A minibinder against a gamma-glutamylcyclotransferase

The starting design is a helical minibinder of 74 residues that lays its second and third helices against a gamma-glutamylcyclotransferase from an unclassified Anderseniella. All structures here are models, and every effect on binding comes from calculation rather than measurement.

Target sequence: MHTSLYFAYGSNLLSTRLTARCPSARVVGVAMTAGWTVSFTKPGGDGSGKAGLVQRKGAVQPGVVYELAADDMPVLDRIEGLGHGYTRDDDFQVTMVGDGNLISTATYMPQRHDHALIPFDWYLALCIAGATENRFDPQVLAAFKAVAFKPDTEDHRPARQAGIQALQDAGHDDWQAIF

Starting binder sequence: MVRRRRADLSEEEILEELERIAEELAERTAGKSRREVQEALVEVFDRMYENGFTAEEPDFMLFLFRQARKRRRR

Computed backbone of the complex, before any changes:
Amino acid sequence: MHTSLYFAYGSNLLSTRLTARCPSARVVGVAMTAGWTVSFTKPGGDGSGKAGLVQRKGAVQPGVVYELAADDMPVLDRIEGLGHGYTRDDDFQVTMVGDGNLISTATYMPQRHDHALIPFDWYLALCIAGATENRFDPQVLAAFKAVAFKPDTEDHRPARQAGIQALQDAGHDDWQAIF
Amino acid sequence: MVRRRRADLSEEEILEELERIAEELAERTAGKSRREVQEALVEVFDRMYENGFTAEEPDFMLFLFRQARKRRRR
């Protein structure tokens, strides 16, 4: 079967988050990309900031490479809102931790950044949970935990419910304790 | 299948509409090939974006759709 490699750096770092959306997804491993960092300034449809890659000389950003069925990529595009806030780079080079292999992946790039935005609490929690699950370097984990966030006061927001479910499925029953 | 504009819906109605779309999609895709299901999902997402839904809302519709398919396979 033909498969595609996808590099995640935001909420999809948490495997329960991605597999709820794309059941064919399987973790390949942690990878590093030089010259990039993550900012929570990609505009969301809900007025919050989502994770986006920003070029930063000298930075090294970890993420997770997933393998998924290639014909699931159009669905992942829609989940990610391709053309509605992100574009896709199909030749995004990352270096696998462990064997040092340089591989090409698909990843989603913000169409723009709005530096006034901050993420919702549950969204940042997904990123922290994913970084923890994948044993990111403590300094990277601390950087995520230092990100300013705001409470999502709309308890019934569908995206919030789905995000919290993914956190709980990963064992974070009291997800707010992750901070 | 996607008949209403998001701007015309209250918050409560948005959730009801996501549930309705997911259930209808599960009915229409029952017994269809994997490719046909993927094509139907893409079409529904595109229609939802055209009707003003944000990326978060079609994503939750997908979650509901997958739950509905599990129930129907039993």
């Amino acid at each position: 079967m033909h498969t595609s490699l996808y590099f995640a750096y935001g909420s999809n770092l948490l495997s329960t988050r991605l597999t709820a959306r794309c059941p064919s997804a399987r973790v390949v491993g942690v990878a590093m990309t030089a010259g990039w960092t993550v900012s929570f300034t990609k505009p969301g449809g809900d007025g919050s900031g989502k994770a986006g890659l920003v070029q930063r000389k000298g930075a090294v950003q970890p993420g997770v490479v997933y393998e998924l069925a290639a014909d699931d990529m159009p669905v992942l595009d829609r989940i990610e809102g391709l053309g509605h806030g992100y574009t896709r780079d199909d030749d995004f080079q990352v270096t696998m931790v462990g064997d040092g292999n340089l591989i090409s992946t698909a990843t989603y790039m913000p169409q723009r950044h709005d530096h006034a935005l901050i993420p919702f609490d549950w969204y940042l929690a997904l990123c922290i949970a994913g970084a923890t699950e994948n044993r990111f370097d403590p300094q990277v984990l601390a950087a995520f935990k230092a990100v300013a966030f705001k409470p999502d006061t709309e308890d019934h927001r569908p995206a919030r419910q789905a995000g919290i479910q993914a956190l709980q499925d990963a064992g974070h029953d009291d997800w707010q304790a992750i901070f | 299948m996607v008949r209403r504009r998001r701007a015309d819906l209250s918050e409560e109605e948005i959730l009801e509409e996501l549930e309705r779309i997911a259930e209808e999609l599960a009915e229409r895709t029952a017994g269809k090939s994997r490719r046909e299901v993927q094509e139907a999902l893409v079409e529904v997402f595109d229609r939802m974006y055209e009707n003003g839904f944000t990326a978060e809302e079609p994503d939750f519709m997908l979650f509901l759709f997958r739950q509905a398919r599990k129930r129907r396979r039993r």

The binder's second helix follows the target helix that carries D71, D72, V75, R78 and I79. Its third helix lies against the target's R21 and I79 and reaches P158 and A159. Each variant makes one replacement in the binder and is compared with the working design, the best so far.

The first variant is D46Y, in the second helix, where the aspartate forms a salt bridge with the target's R78. Predicted binding is greatly reduced, and the binder no longer adopts a reliable pose. A bulky, neutral ring is probably a poor substitute for a carboxylate beside this arginine.

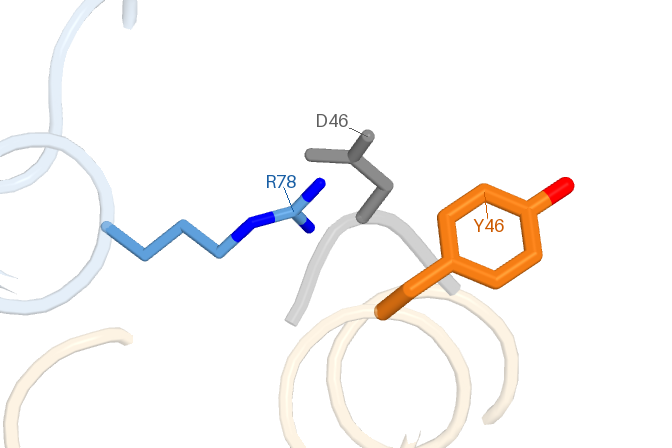
D46Y beside target R78, with the old side chain gray, the new one orange and target residues blue. These views use one predicted model apiece and draw its polar contacts as dashes; the text follows the consensus of the predictions, so the two can differ.

Y49R alters a tyrosine farther along the helix, which lies against the target's R78 and H84 and hydrogen-bonds to the R78 backbone. Predicted binding is essentially unchanged. The arginine retains only H84, but binder L15 now meets target P158 and binder D59 meets target I79, which may offset the loss. The tyrosine stays.

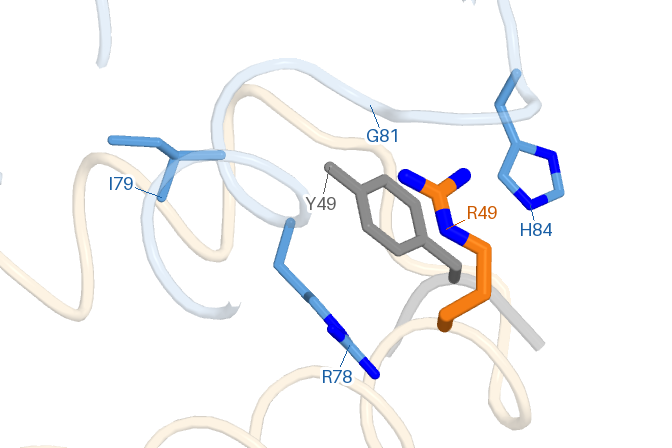
Y49R with target R78, I79, G81 and H84.

Y49P puts proline in place of the same tyrosine. This variant ranks lower. Proline makes no lasting contact with the target, and its lack of a backbone NH may also disturb the helix.

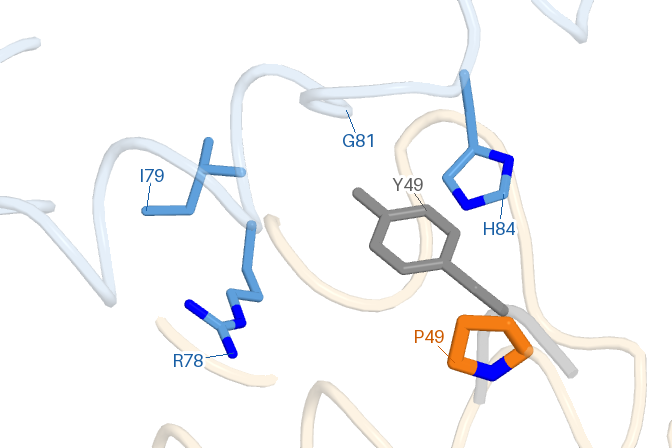
Y49P with target R78, I79, G81 and H84.

In the third helix, L62K replaces a leucine nestled against the target's R21 and I79. The predicted effect is strongly negative, and no dependable pose emerges. Lysine would bring a positive charge up against an arginine and a hydrophobic side chain, probably suiting neither.

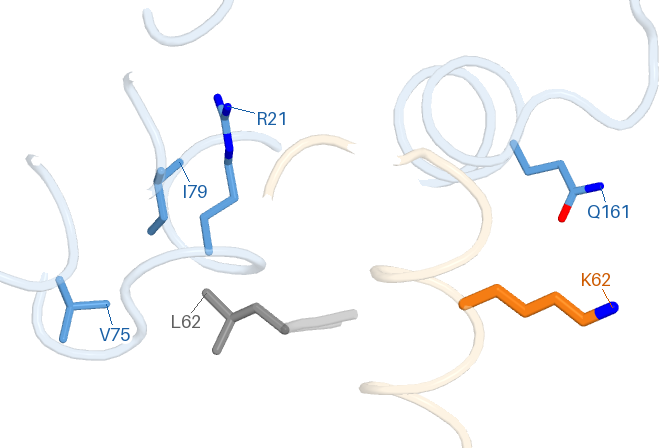
L62K, overlaid on the earlier design's pose, with target R21, V75, I79 and Q161.

R34K changes a second-helix arginine that forms salt bridges with the target's D71 and D72. The replacement is predicted to be harmless, though it brings no gain. The lysine holds neither aspartate, suggesting that these bridges contribute little from this position.

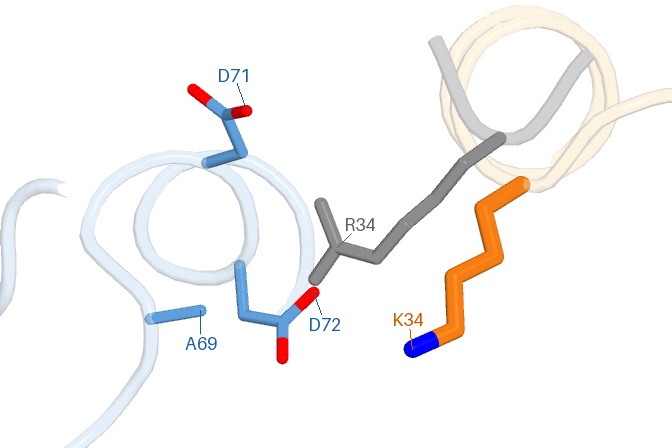
R34K with target A69, D71 and D72.

One turn along, Q38R replaces a glutamine that hydrogen-bonds to the target's D72 and rests on V75. Predicted binding is improved. The arginine keeps V75, lies against both D71 and D72, forms salt bridges with them and hydrogen-bonds to the D71 backbone, while binder R34 gives up its bridge to D71. Position 38 seems the better place from which to reach this acidic pair. Q38R enters the working design.

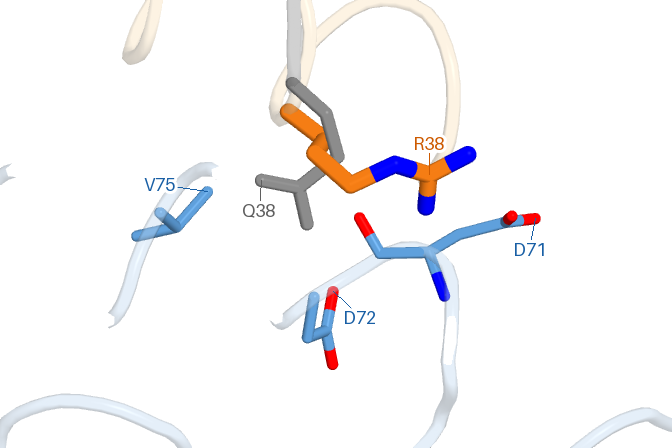
Q38R with target D71, D72 and V75.

Y49R is now tested alongside R38, again removing the tyrosine that meets the target's R78 and H84. This time predicted binding is much weaker. The arginine touches and hydrogen-bonds to H84 but misses R78. Elsewhere, binder R38 stops packing against target D72, and binder R66 loses its hydrogen bond to the backbone of target R21. A replacement tolerated in one design can be costly in another, perhaps because the binder settles differently.

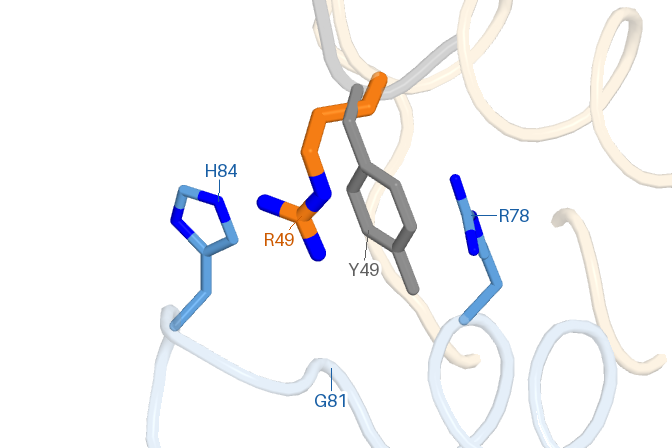
Y49R with target R78, G81 and H84.

Y49A trims the same side chain to a methyl group, and the predicted effect is negative. Alanine has no persistent target contact, and binder V42 parts from target P74. Because alanine suits helices, the missing tyrosine contacts are a likelier cause than a damaged fold.

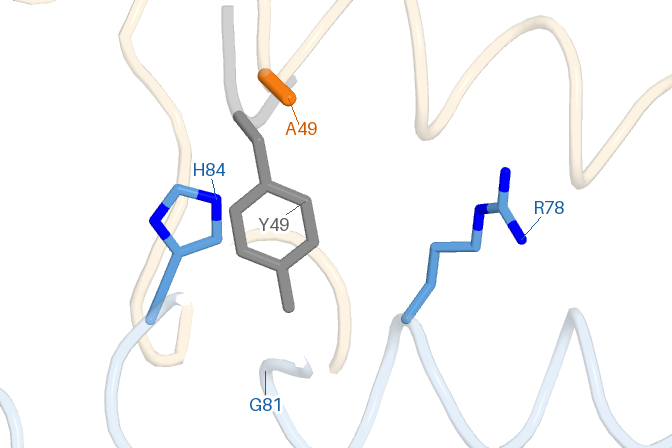
Y49A with target R78, G81 and H84.

Y49I offers a branched hydrophobic side chain in place of that ring. It ranks far lower. Isoleucine reaches the target's H84 but not R78, and binder R38 again packs less well with target D72. Hydrophobicity alone seems insufficient, since only tyrosine, of the residues tried here, engages both R78 and H84.

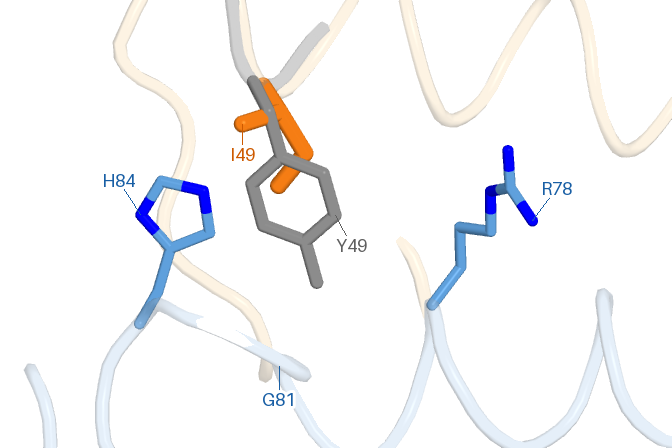
Y49I with target R78, G81 and H84.

P58L replaces a third-helix proline that has no stable contact with the target. Predicted binding is stronger. The leucine rests against the target's R78, probably adding nonpolar cover to an arginine already held by the second helix. The replacement is kept, although binder R38 no longer packs against target D72.

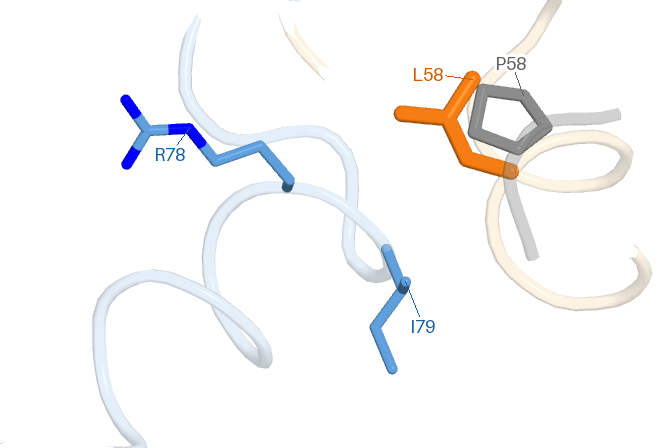
P58L with target R78 and I79.

L58W then enlarges the leucine that touches target R78. This is predicted to be very harmful, and the model finds no convincing placement for the binder. The space apparently accommodates leucine but not an indole ring.

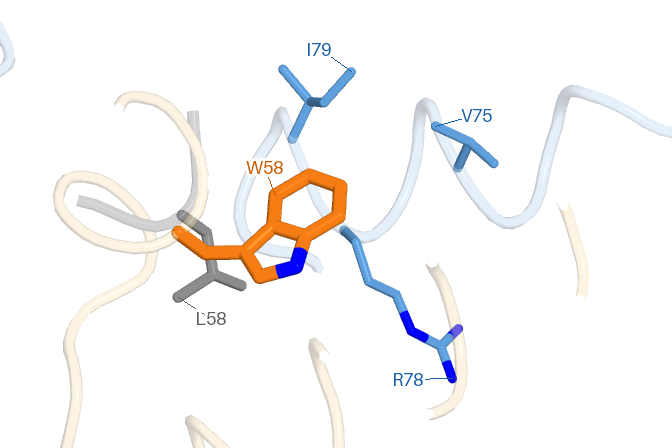
L58W with target V75, R78 and I79.

F45Y adds a hydroxyl to a second-helix phenylalanine lying on the target's R78 and I79. Predicted binding is sharply reduced. Tyrosine touches the same residues, so the contacts do not explain the loss. One possibility is that the hydroxyl is buried without a partner.

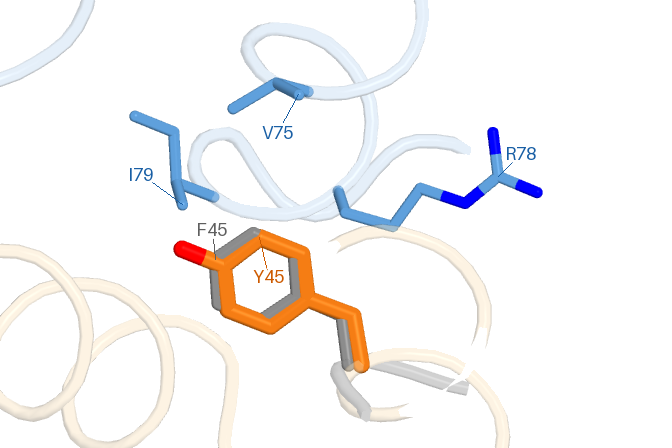
F45Y with target V75, R78 and I79.

D59W replaces a third-helix aspartate that forms a salt bridge with the target's R21 and by now also touches I79. The variant ranks much lower. Tryptophan lies against target R21, I79 and A162, but offers R21 no polar partner, and binder E56 loses its hydrogen bond to the backbone of target G45. The large ring may push the helix out of place.

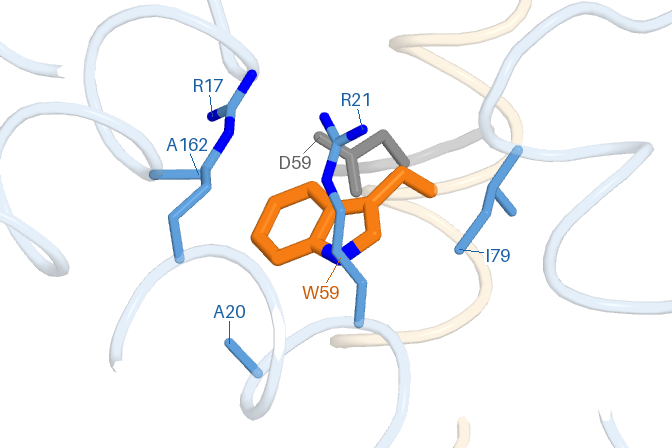
D59W with target R17, A20, R21, I79 and A162.

Next door, F60D replaces a phenylalanine that in the working design covers the target's P158, Q161 and A162. The predicted effect is positive. Aspartate still touches P158 and adds a hydrogen bond to the A159 backbone, while binder L15 and F63 come against P158 and binder V42 reaches target R78. A carboxylate is well suited to the free backbone NH groups at the start of a helix, which may explain its advantage here. F60D is carried forward.

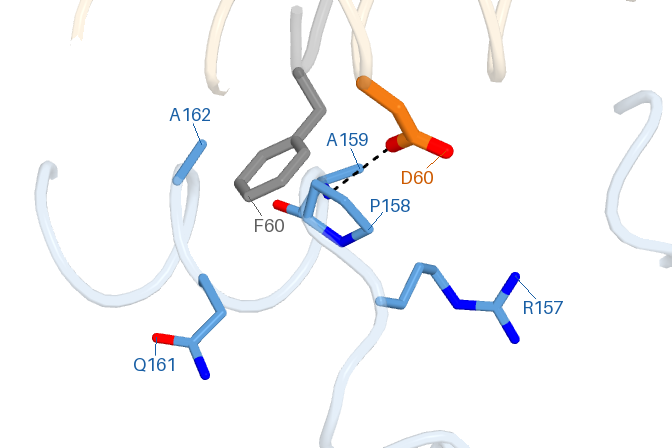
F60D with target R157, P158, A159, Q161 and A162.

In the first helix, E11D shortens a glutamate that sits near the like-charged E154 of the target. Predicted binding is about the same, so the glutamate remains. Aspartate is clear of the target, which suggests that the repulsion was minor.

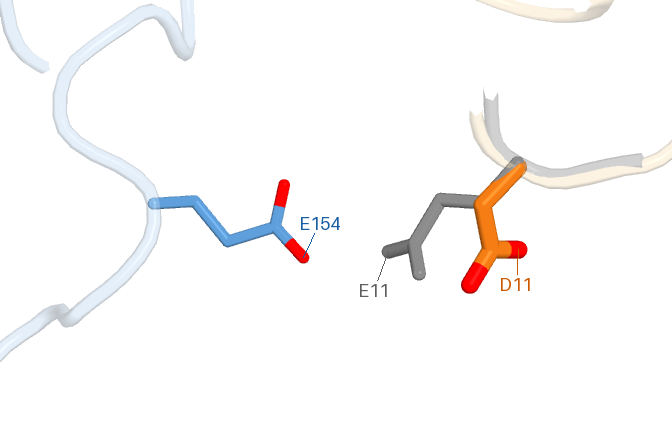
E11D with target E154.

D59S returns to the aspartate that pairs with the target's R21 and touches I79. The predicted effect is neutral, and the working design stands. Serine hydrogen-bonds to R21 in place of the salt bridge. Taken with D59W, this suggests that a small polar side chain matters more here than a negative charge.

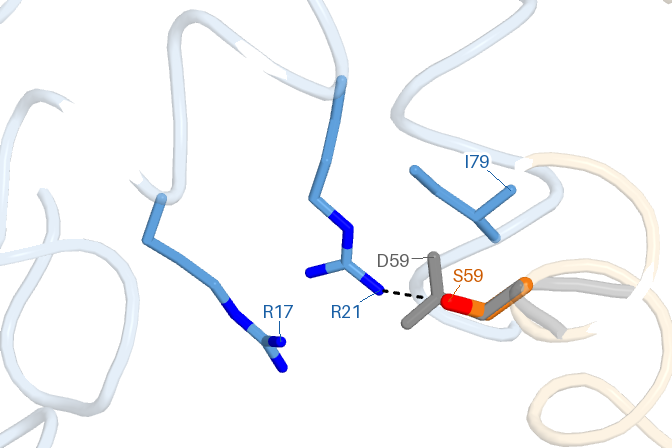
D59S with target R17, R21 and I79.

R34L replaces an arginine that by this stage has no regular contact with the target. It ranks level with the working design and is not adopted. Leucine makes no contact either, and although binder R38 loses its polar links to target D71, position 34 appears to be peripheral.

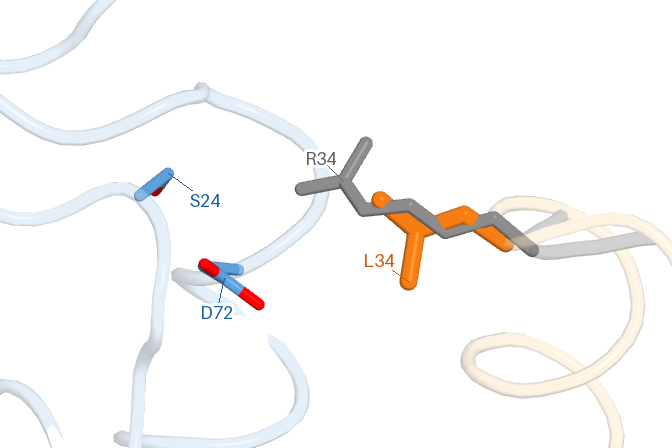
R34L with target S24 and D72.

L41K changes a second-helix leucine that also lacks a steady target contact. Predicted binding is unchanged, and the leucine stays. The lysine finds no partner on the target, and small gains and losses at other positions seem to cancel.

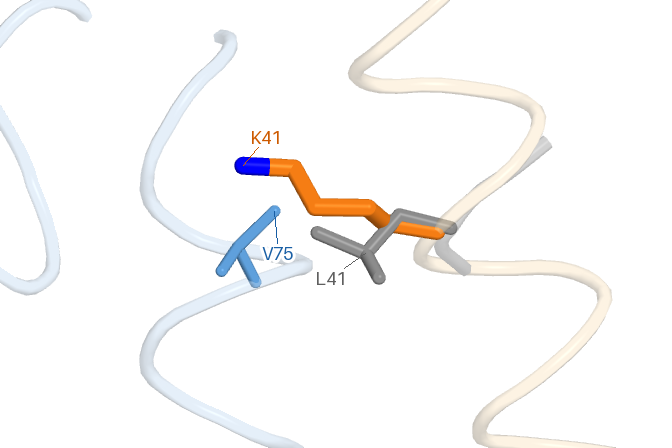
L41K with target V75.

The best design overall combines Q38R, P58L and F60D. It ranks far higher than the starting design, and its interface is predicted with confidence.

Final binder sequence: MVRRRRADLSEEEILEELERIAEELAERTAGKSRREVREALVEVFDRMYENGFTAEELDDMLFLFRQARKRRRR

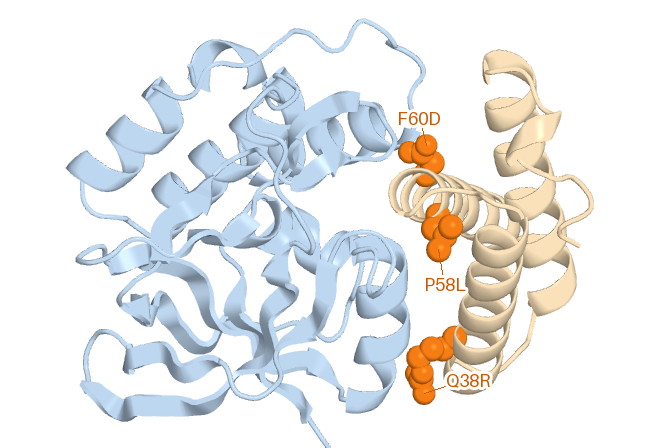
The final complex, with the target pale blue, the binder pale orange and side chains that differ from the start as orange spheres.

The predictions favor a binder that surrounds the target's R78 and I79. On the binder, that means phenylalanine at 45, aspartate at 46 for the salt bridge, tyrosine at 49 to span target R78 and H84, and leucines at 58 and 62. Around this core they favor arginine at 38 for the target's D71 and D72, a small polar residue at 59 for its R21, and aspartate at 60 for its A159 backbone. Binder positions 11, 34 and 41 tolerate the replacements tried. The changes to avoid, by these predictions, are tryptophan at 58 or 59, tyrosine at 45 or 46, a positive charge at 62, and giving up the tyrosine at 49.